Q: A tyrosine sits on a helix of the target, amid a largely nonpolar surface. The protein is annotated as a transcriptional modulator of MazE/toxin MazF, from the Parcubacteria group.

Target sequence: MGILNYIPERGDIVKLDLSPTKGHEQSGYRPMLVVTLKKYNHLSGLMLICPITRTVRDGMFEVLINTAKARGVALSDQIRTIDWKARKVKYIGKAPHETVAEVCYKLGLLIKGE

Starting binder, a 65-residue helical miniprotein: MSLLERVDRRALPALVFFVLFGEDGDEDAVSDAVYEELVRYVRASDGTPAEKRRQIDAFERILAR

This is the structural model for those sequences.
Amino acid sequence: MGILNYIPERGDIVKLDLSPTKGHEQSGYRPMLVVTLKKYNHLSGLMLICPITRTVRDGMFEVLINTAKARGVALSDQIRTIDWKARKVKYIGKAPHETVAEVCYKLGLLIKGE
Amino acid sequence: MSLLERVDRRALPALVFFVLFGEDGDEDAVSDAVYEELVRYVRASDGTPAEKRRQIDAFERILAR
Repeated sequence: MGILNYIPERGDIVKLDLSPTKGHEQSGYRPMLVVTLKKYNHLSGLMLICPITRTVRDGMFEVLINTAKARGVALSDQIRTIDWKARKVKYIGKAPHETVAEVCYKLGLLIKGE
Repeated sequence: MSLLERVDRRALPALVFFVLFGEDGDEDAVSDAVYEELVRYVRASDGTPAEKRRQIDAFERILAR
């Protein structure tokens, strides 16, 4: 029964099915990097994500994503909380451990004010 | 002020948790004062009461409290 019980875990790259009323000019799906650990995501029903964008501005908190399923930068300073049980979450791939470690390091800089 | 302006207040409790404690194995590093600060962040967040309860329950289980 594994696939129907997907639990997001750190390093997963996912797409979210946003609101059905998202008839806006932009795509309703965009890739997101999951930052929080599986145990937290499972127990809380929540997860932290960073958006992934193709628009590179060379900012200090941009982390390169170069995988088969997602290319661009993770915006580690735009972290968001998502109730993934209330949304349709589609797994699309996995970021390398080094990429995830860099995101987490930069999140640490934000928290410490450095 | 980058932290307060850039981070959704719903994200702050889990962010603080992961920065201070890393992965699951750092439960011994959590003082009562740090844990109370985590709970304070959850209570101040924009989440629903049910979401806040689930976050606190998750922290308790992960930290073995």

How does the binder meet that tyrosine?

A: The tyrosine, target Tyr40, lies against the binder's second and fourth helices. All structures and binding effects here are computed, not measured. Each round alters the binder and is compared with the current lead, initially the starting design.

Q: What comes of Leu3Arg, Phe18Gln and Val34Glu in round 1?

A: Leu3 rests on target Leu110, Phe18 covers target Thr36, Leu37 and Tyr40, and Val34 has no lasting contact. Predicted binding is improved, making this the current lead. Arg3 keeps Leu110 and adds target Phe61, while Gln18 hydrogen-bonds to target Arg10 and the Val35 backbone. That patch may suit a polar side chain, though no substitution is isolated.

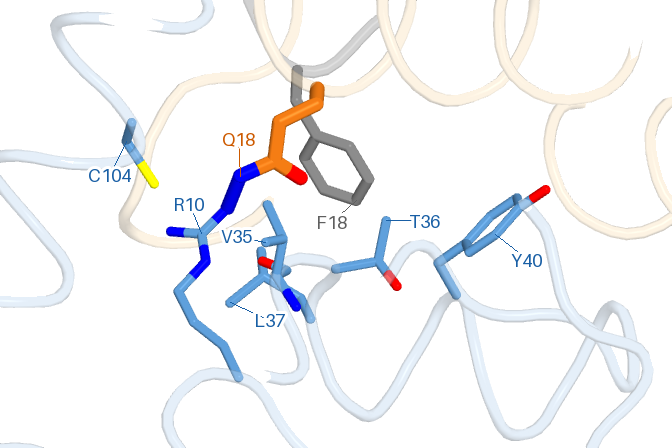
Phe18Gln near target Arg10, Val35 and Tyr40, with the old side chain gray, the new one orange and target residues blue. The close-ups each come from a single predicted structure, whose polar contacts are dashed; the text follows the consensus of the predictions, so the two can differ.

Q: Round 2 brings Val16Leu and Gly22Glu. What happens?

A: Val16 grazes target Ile111, and Gly22 only brushes target Arg10 and Leu37. The pair outperforms the current lead in silico and is kept. Leu16 remains marginal, but Glu22 forms a salt bridge with target Arg10, the likelier source of the gain.

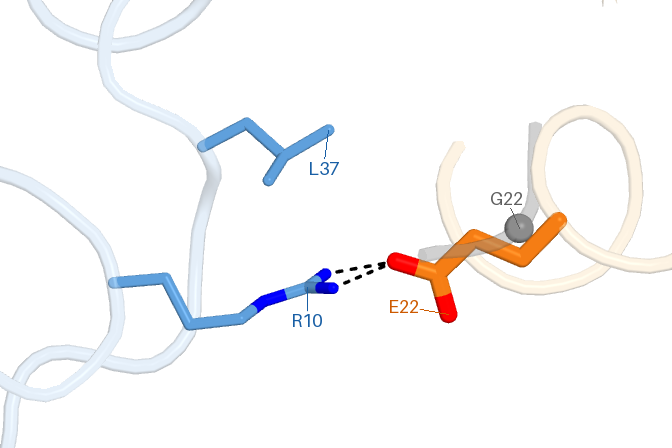
Gly22Glu beside target Arg10 and Leu37.

Q: And Glu23Arg, Phe59Val and Glu60Arg in round 3?

A: Neither glutamate holds a steady contact, while Phe59 lies against target Tyr40. Predicted binding is weaker, so the set is dropped. The arginines find no partner, and Val59 scarcely reaches Tyr40, suggesting that the lost ring matters.

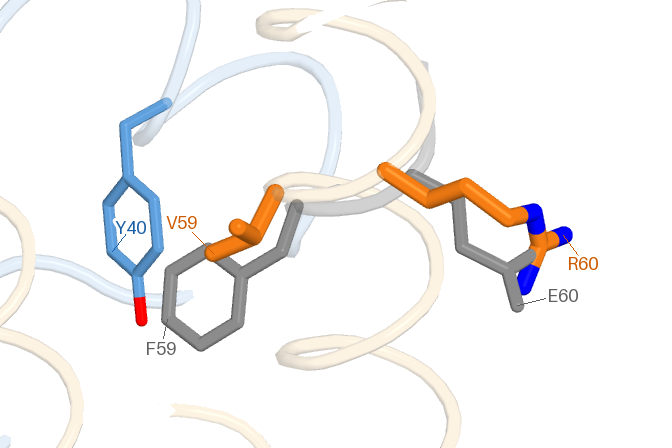
Phe59Val and Glu60Arg, shown with target Tyr40.

Q: Round 4 combines Ala11Glu, Leu16Phe, Glu22Leu and Ala58Leu. How does it fare?

A: Ala11 touches target Ile79, Leu16 skims Ile111, Glu22 pairs with target Arg10, and Ala58 nestles against target Leu43 and Ser44. The calculation strongly disfavors the combination, and no reliable binding pose emerges. Crowding at the alanine sites and the missing salt bridge are possible causes.

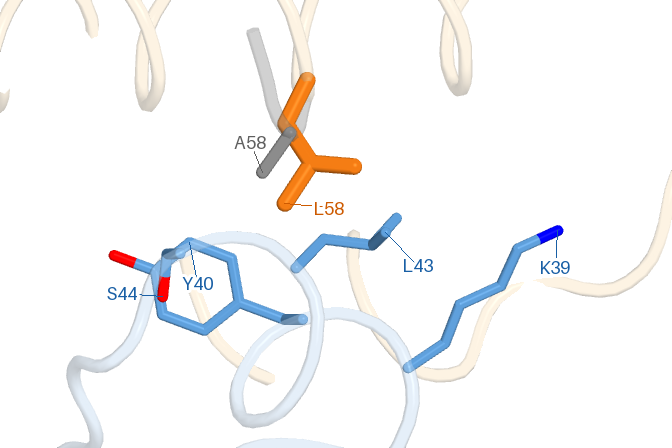
Ala58Leu laid onto the earlier design's pose, near target Lys39, Tyr40, Leu43 and Ser44.

Q: What about Leu20Tyr and Ala29Thr in round 5?

A: Neither Leu20, in the second helix, nor Ala29, in a loop, engages the target steadily. Predicted binding is reduced. The new residues make no steady contacts either, so the interface offers no explanation.

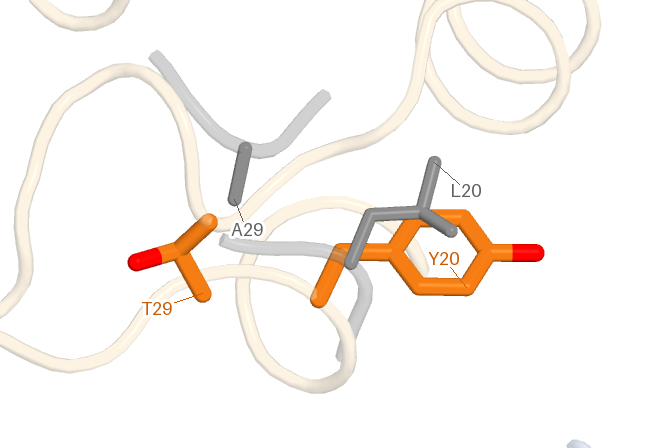
Leu20Tyr and Ala29Thr, with no target residue close enough to draw.

Q: Round 6 tries Val7Tyr, Ala11Gln and Glu51Val. What follows?

A: Val7 and Ala11 both touch target Ile79, and Glu51 rests on target Leu46, near the like-charged Asp83. The variant underperforms badly in silico and binds in a different modelled pose. Tyr7 lies on target Leu110 and Ile111, Gln11 loses contact, and Val51 keeps Leu46. Larger residues may not fit beside Ile79, and removing the charge repulsion does not rescue the set.

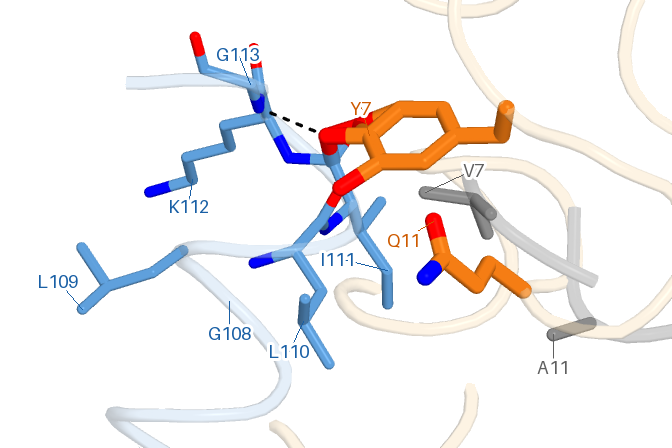
Val7Tyr and Ala11Gln near target Leu110 and Ile111, with the old binder laid onto the new pose.

Q: How do Leu4Trp and Ala11His do in round 7?

A: Leu4 leans on target Ile111, and Ala11 on Ile79. Predicted binding is much weaker, and the pose shifts. Trp4 meets target Asp77, His11 has no stable partner, and binder Ala14 leaves target Tyr40 and Leu48. Either bulky ring could be displacing the second helix.

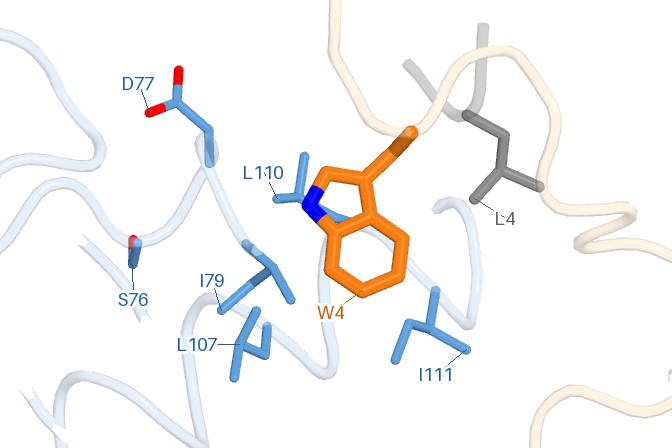
Leu4Trp among target Asp77, Ile79, Leu110 and Ile111.

Q: Round 8 makes a single substitution, Ile62Trp. What does it do?

A: Ile62, on the fourth helix, fits against target Lys39, Tyr40 and Leu43. Tryptophan is expected to hurt severely, leaving no trustworthy pose. Its broad, rigid ring is probably too large for this spot.

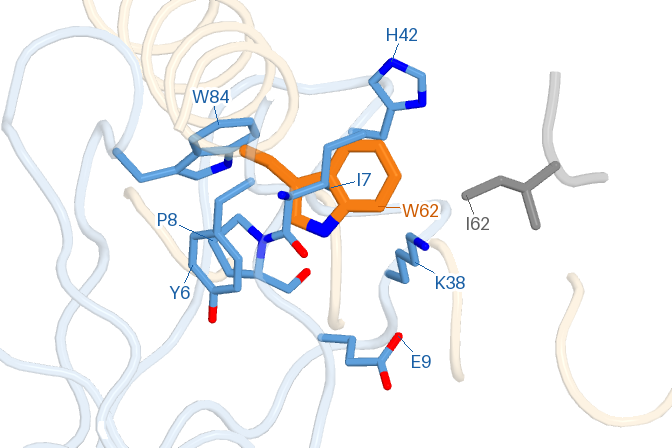
Ile62Trp laid onto the earlier design's pose, with target residues including Tyr6, Lys38, His42 and Trp84.

Q: What of Phe21Tyr, Asp24Ala, Gly47Leu and Glu60Arg in round 9?

A: Only Phe21 has a steady partner, target Leu37. The set is favored by the calculation and becomes the current lead. Tyr21 now just grazes Leu37, and Leu47 brushes target Thr81. Elsewhere, binder Val7 gains target Leu110, binder Gln55 settles against Tyr40, and binder Glu23 forms a salt bridge with target Lys112. The benefit may be indirect, and no single substitution can be credited.

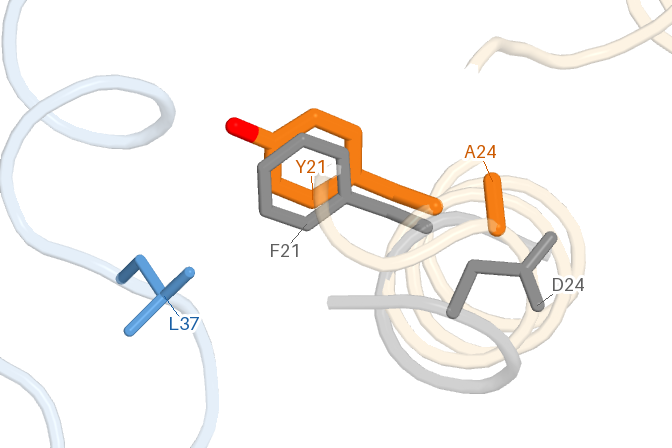
Phe21Tyr and Asp24Ala, shown with target Leu37.

Q: Round 10 takes Glu23Arg by itself. What is the result?

A: Glu23 has that salt bridge to target Lys112. With arginine, predicted binding is stronger, and the substitution is carried forward. Arg23 has no steady partner, so the contacts do not explain the gain. A modelled salt bridge is evidently not always worth keeping.

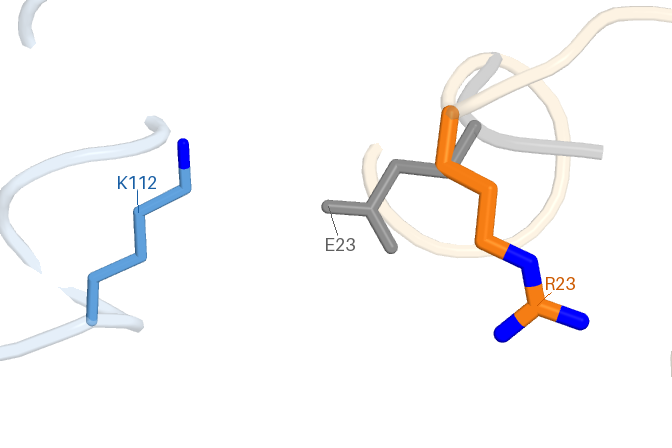
Glu23Arg near target Lys112.

Q: Round 11 joins Arg3Tyr, Leu4Phe, Leu15Ser and Arg61Tyr. Where does that go?

A: Arg3 touches target Leu110, Leu4 meets Ile111, Leu15 sits on Leu107 and Ile111, and Arg61 lies along target Leu43. Predicted binding is greatly reduced, with no dependable pose. Serine would leave a hydrophobic patch uncovered, though the new aromatic rings may also contribute.

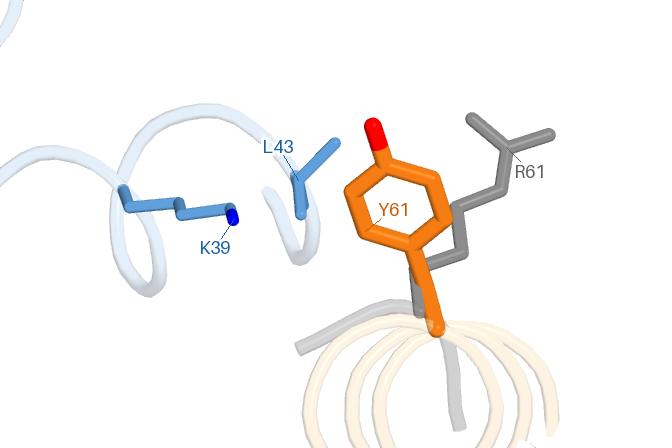
Arg61Tyr laid onto the earlier design's pose, beside target Lys39 and Leu43.

Q: And Asp8Phe, Ala11Val, Leu16Arg and Glu22Leu in round 12?

A: Asp8 skims target Ile79, Ala11 contacts Ile79 and Arg80, Leu16 grazes Ile111, and Glu22 pairs with target Arg10. This variant underperforms in silico. Phe8 reaches target Leu110 and Ile111, Val11 adds Leu48, Leu22 meets Leu37, and Arg16 makes no steady contact. Target Arg10 loses both its salt bridge and its hydrogen bond from binder Gln18, which may outweigh the added nonpolar contact.

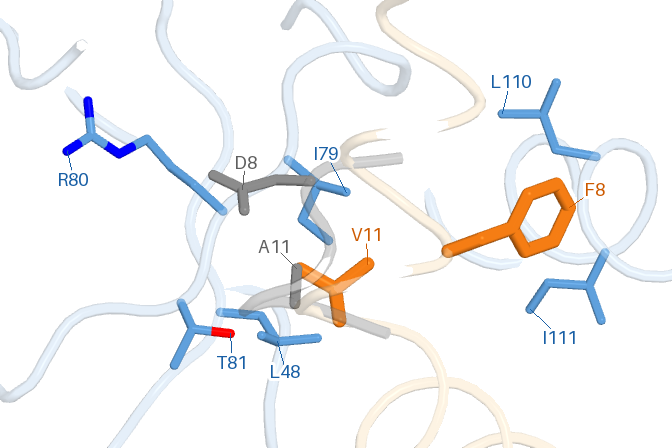
Ala11Val and Asp8Phe with target Leu48, Ile79, Arg80, Leu110 and Ile111.

Q: What do Asp8Glu and Phe59Tyr bring in round 13?

A: Asp8 is barely in reach of target Ile79, and Phe59 lies on Tyr40. Together the substitutions are expected to hurt considerably. Glu8 has no partner, and Tyr59 keeps Tyr40, although binder Gln55 no longer rests against it. The added hydroxyl might disturb that cluster, but the contacts explain little of so large a loss.

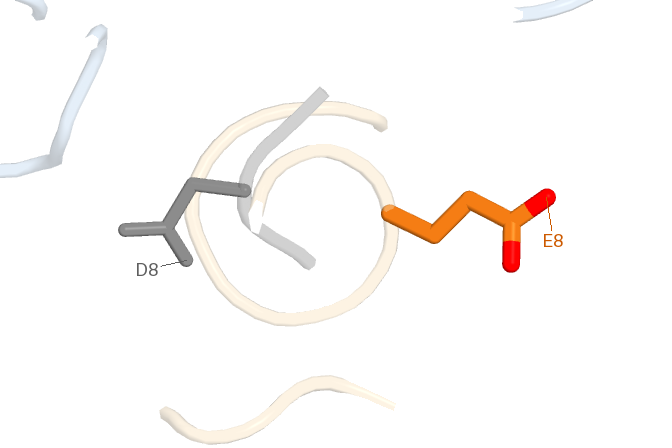
Asp8Glu with the old binder laid onto the new pose and no target residue close enough to draw.

Q: Round 14 tests Phe59Val alone. How does it compare?

A: Phe59 again starts against target Tyr40. Predicted binding is far weaker. Val59 hardly touches the tyrosine, and binder Leu4, Val7 and Ile62 each lose a nonpolar contact. Taken with round 13, this suggests that phenylalanine's size and wholly nonpolar ring both suit the site.

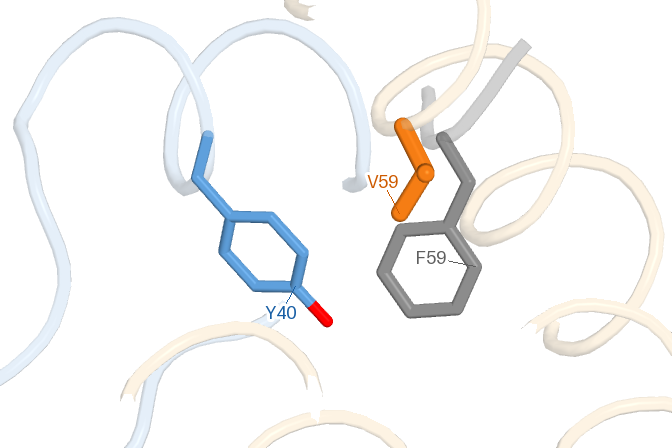
Phe59Val beside target Tyr40.

Q: What happens with Leu4Ile and Arg61Asn in round 15?

A: Leu4 contacts target Ile111, and Arg61 contacts target Leu43. The pair is disfavored by the calculation. Asn61 keeps Leu43 and hydrogen-bonds to target Lys39, while Ile4 leaves Ile111 and only brushes Leu110. The new bond may not repay the looser fit at position 4.

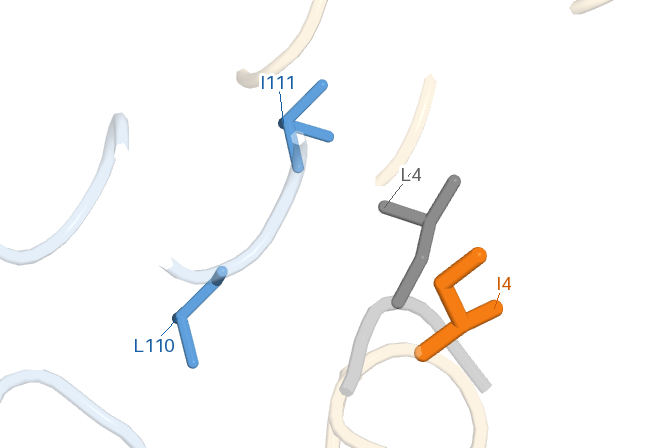
Leu4Ile near target Leu110 and Ile111.

Q: Round 16 has Leu15Met, Leu16Met, Leu47Tyr and Ala58Glu. What is predicted?

A: Leu15 covers target Leu107 and Ile111, Leu16 and Leu47 graze target Ile111 and Thr81 respectively, and Ala58 abuts Leu43 and Ser44. The variant underperforms by a wide margin in silico. Met15 spreads to target Leu48, Ile79 and Leu110, Met16 settles on Ile111, and Tyr47 stays peripheral. Glu58 keeps alanine's neighbors but may crowd them, and binder Gln18 loses its bond to target Arg10. Broader contact need not mean a better fit.

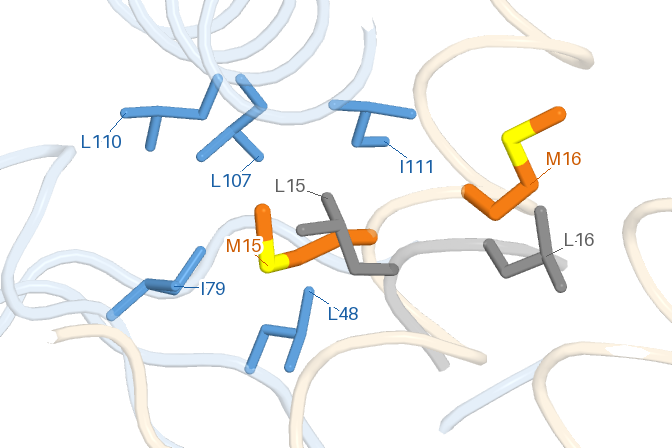
Leu15Met and Leu16Met with target Leu48, Ile79, Leu107, Leu110 and Ile111.

Q: And Arg54Asn in round 17?

A: Arg54 lies on target Ser44, hydrogen-bonds to its backbone and forms a salt bridge with target Asp83. Predicted binding is reduced. Asn54 still touches Ser44 but loses both polar links, probably because it is shorter and uncharged.

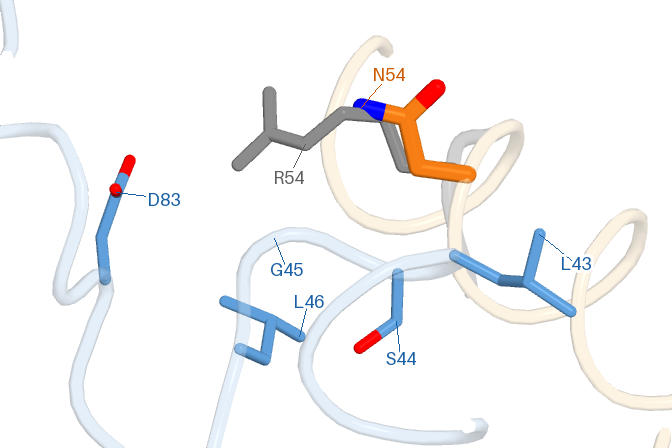
Arg54Asn near target Ser44 and Asp83.

Q: Which design comes out best overall?

A: The round 10 design, whose predicted binding is much stronger than the starting design's, with a confidently modelled interface. It carries Leu3Arg, Val16Leu, Phe18Gln, Phe21Tyr, Gly22Glu, Glu23Arg, Asp24Ala, Val34Glu, Gly47Leu and Glu60Arg.

Its sequence: MSRLERVDRRALPALLFQVLYERAGDEDAVSDAEYEELVRYVRASDLTPAEKRRQIDAFRRILAR

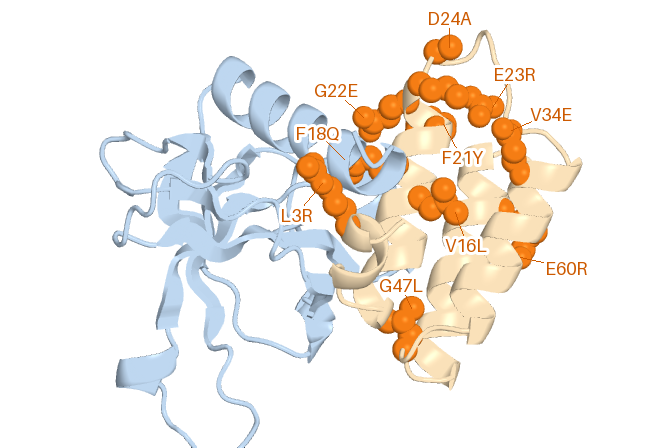
The final complex, with the target pale blue, the binder pale orange and side chains differing from the start as orange spheres.

Q: What does this target want from a binder?

A: The predictions favor a close nonpolar fit around target Tyr40 and Leu43, with phenylalanine at binder position 59 and isoleucine at 62. They favor arginine at 54, reaching target Ser44 and Asp83, and at 23, for reasons the contacts leave unclear.

With less certainty, since these positions change only alongside others, they favor leucines at binder positions 4 and 15 against target Ile111, small alanines at 11 and 58, and Gln18 and Glu22 as polar partners for target Arg10.

They argue against shrinking Phe59, putting tryptophan at 62 or trading Arg54 for a short neutral residue. Every variant that enlarges Ala11 or Ala58 also fares worse in silico, so added bulk there is best avoided.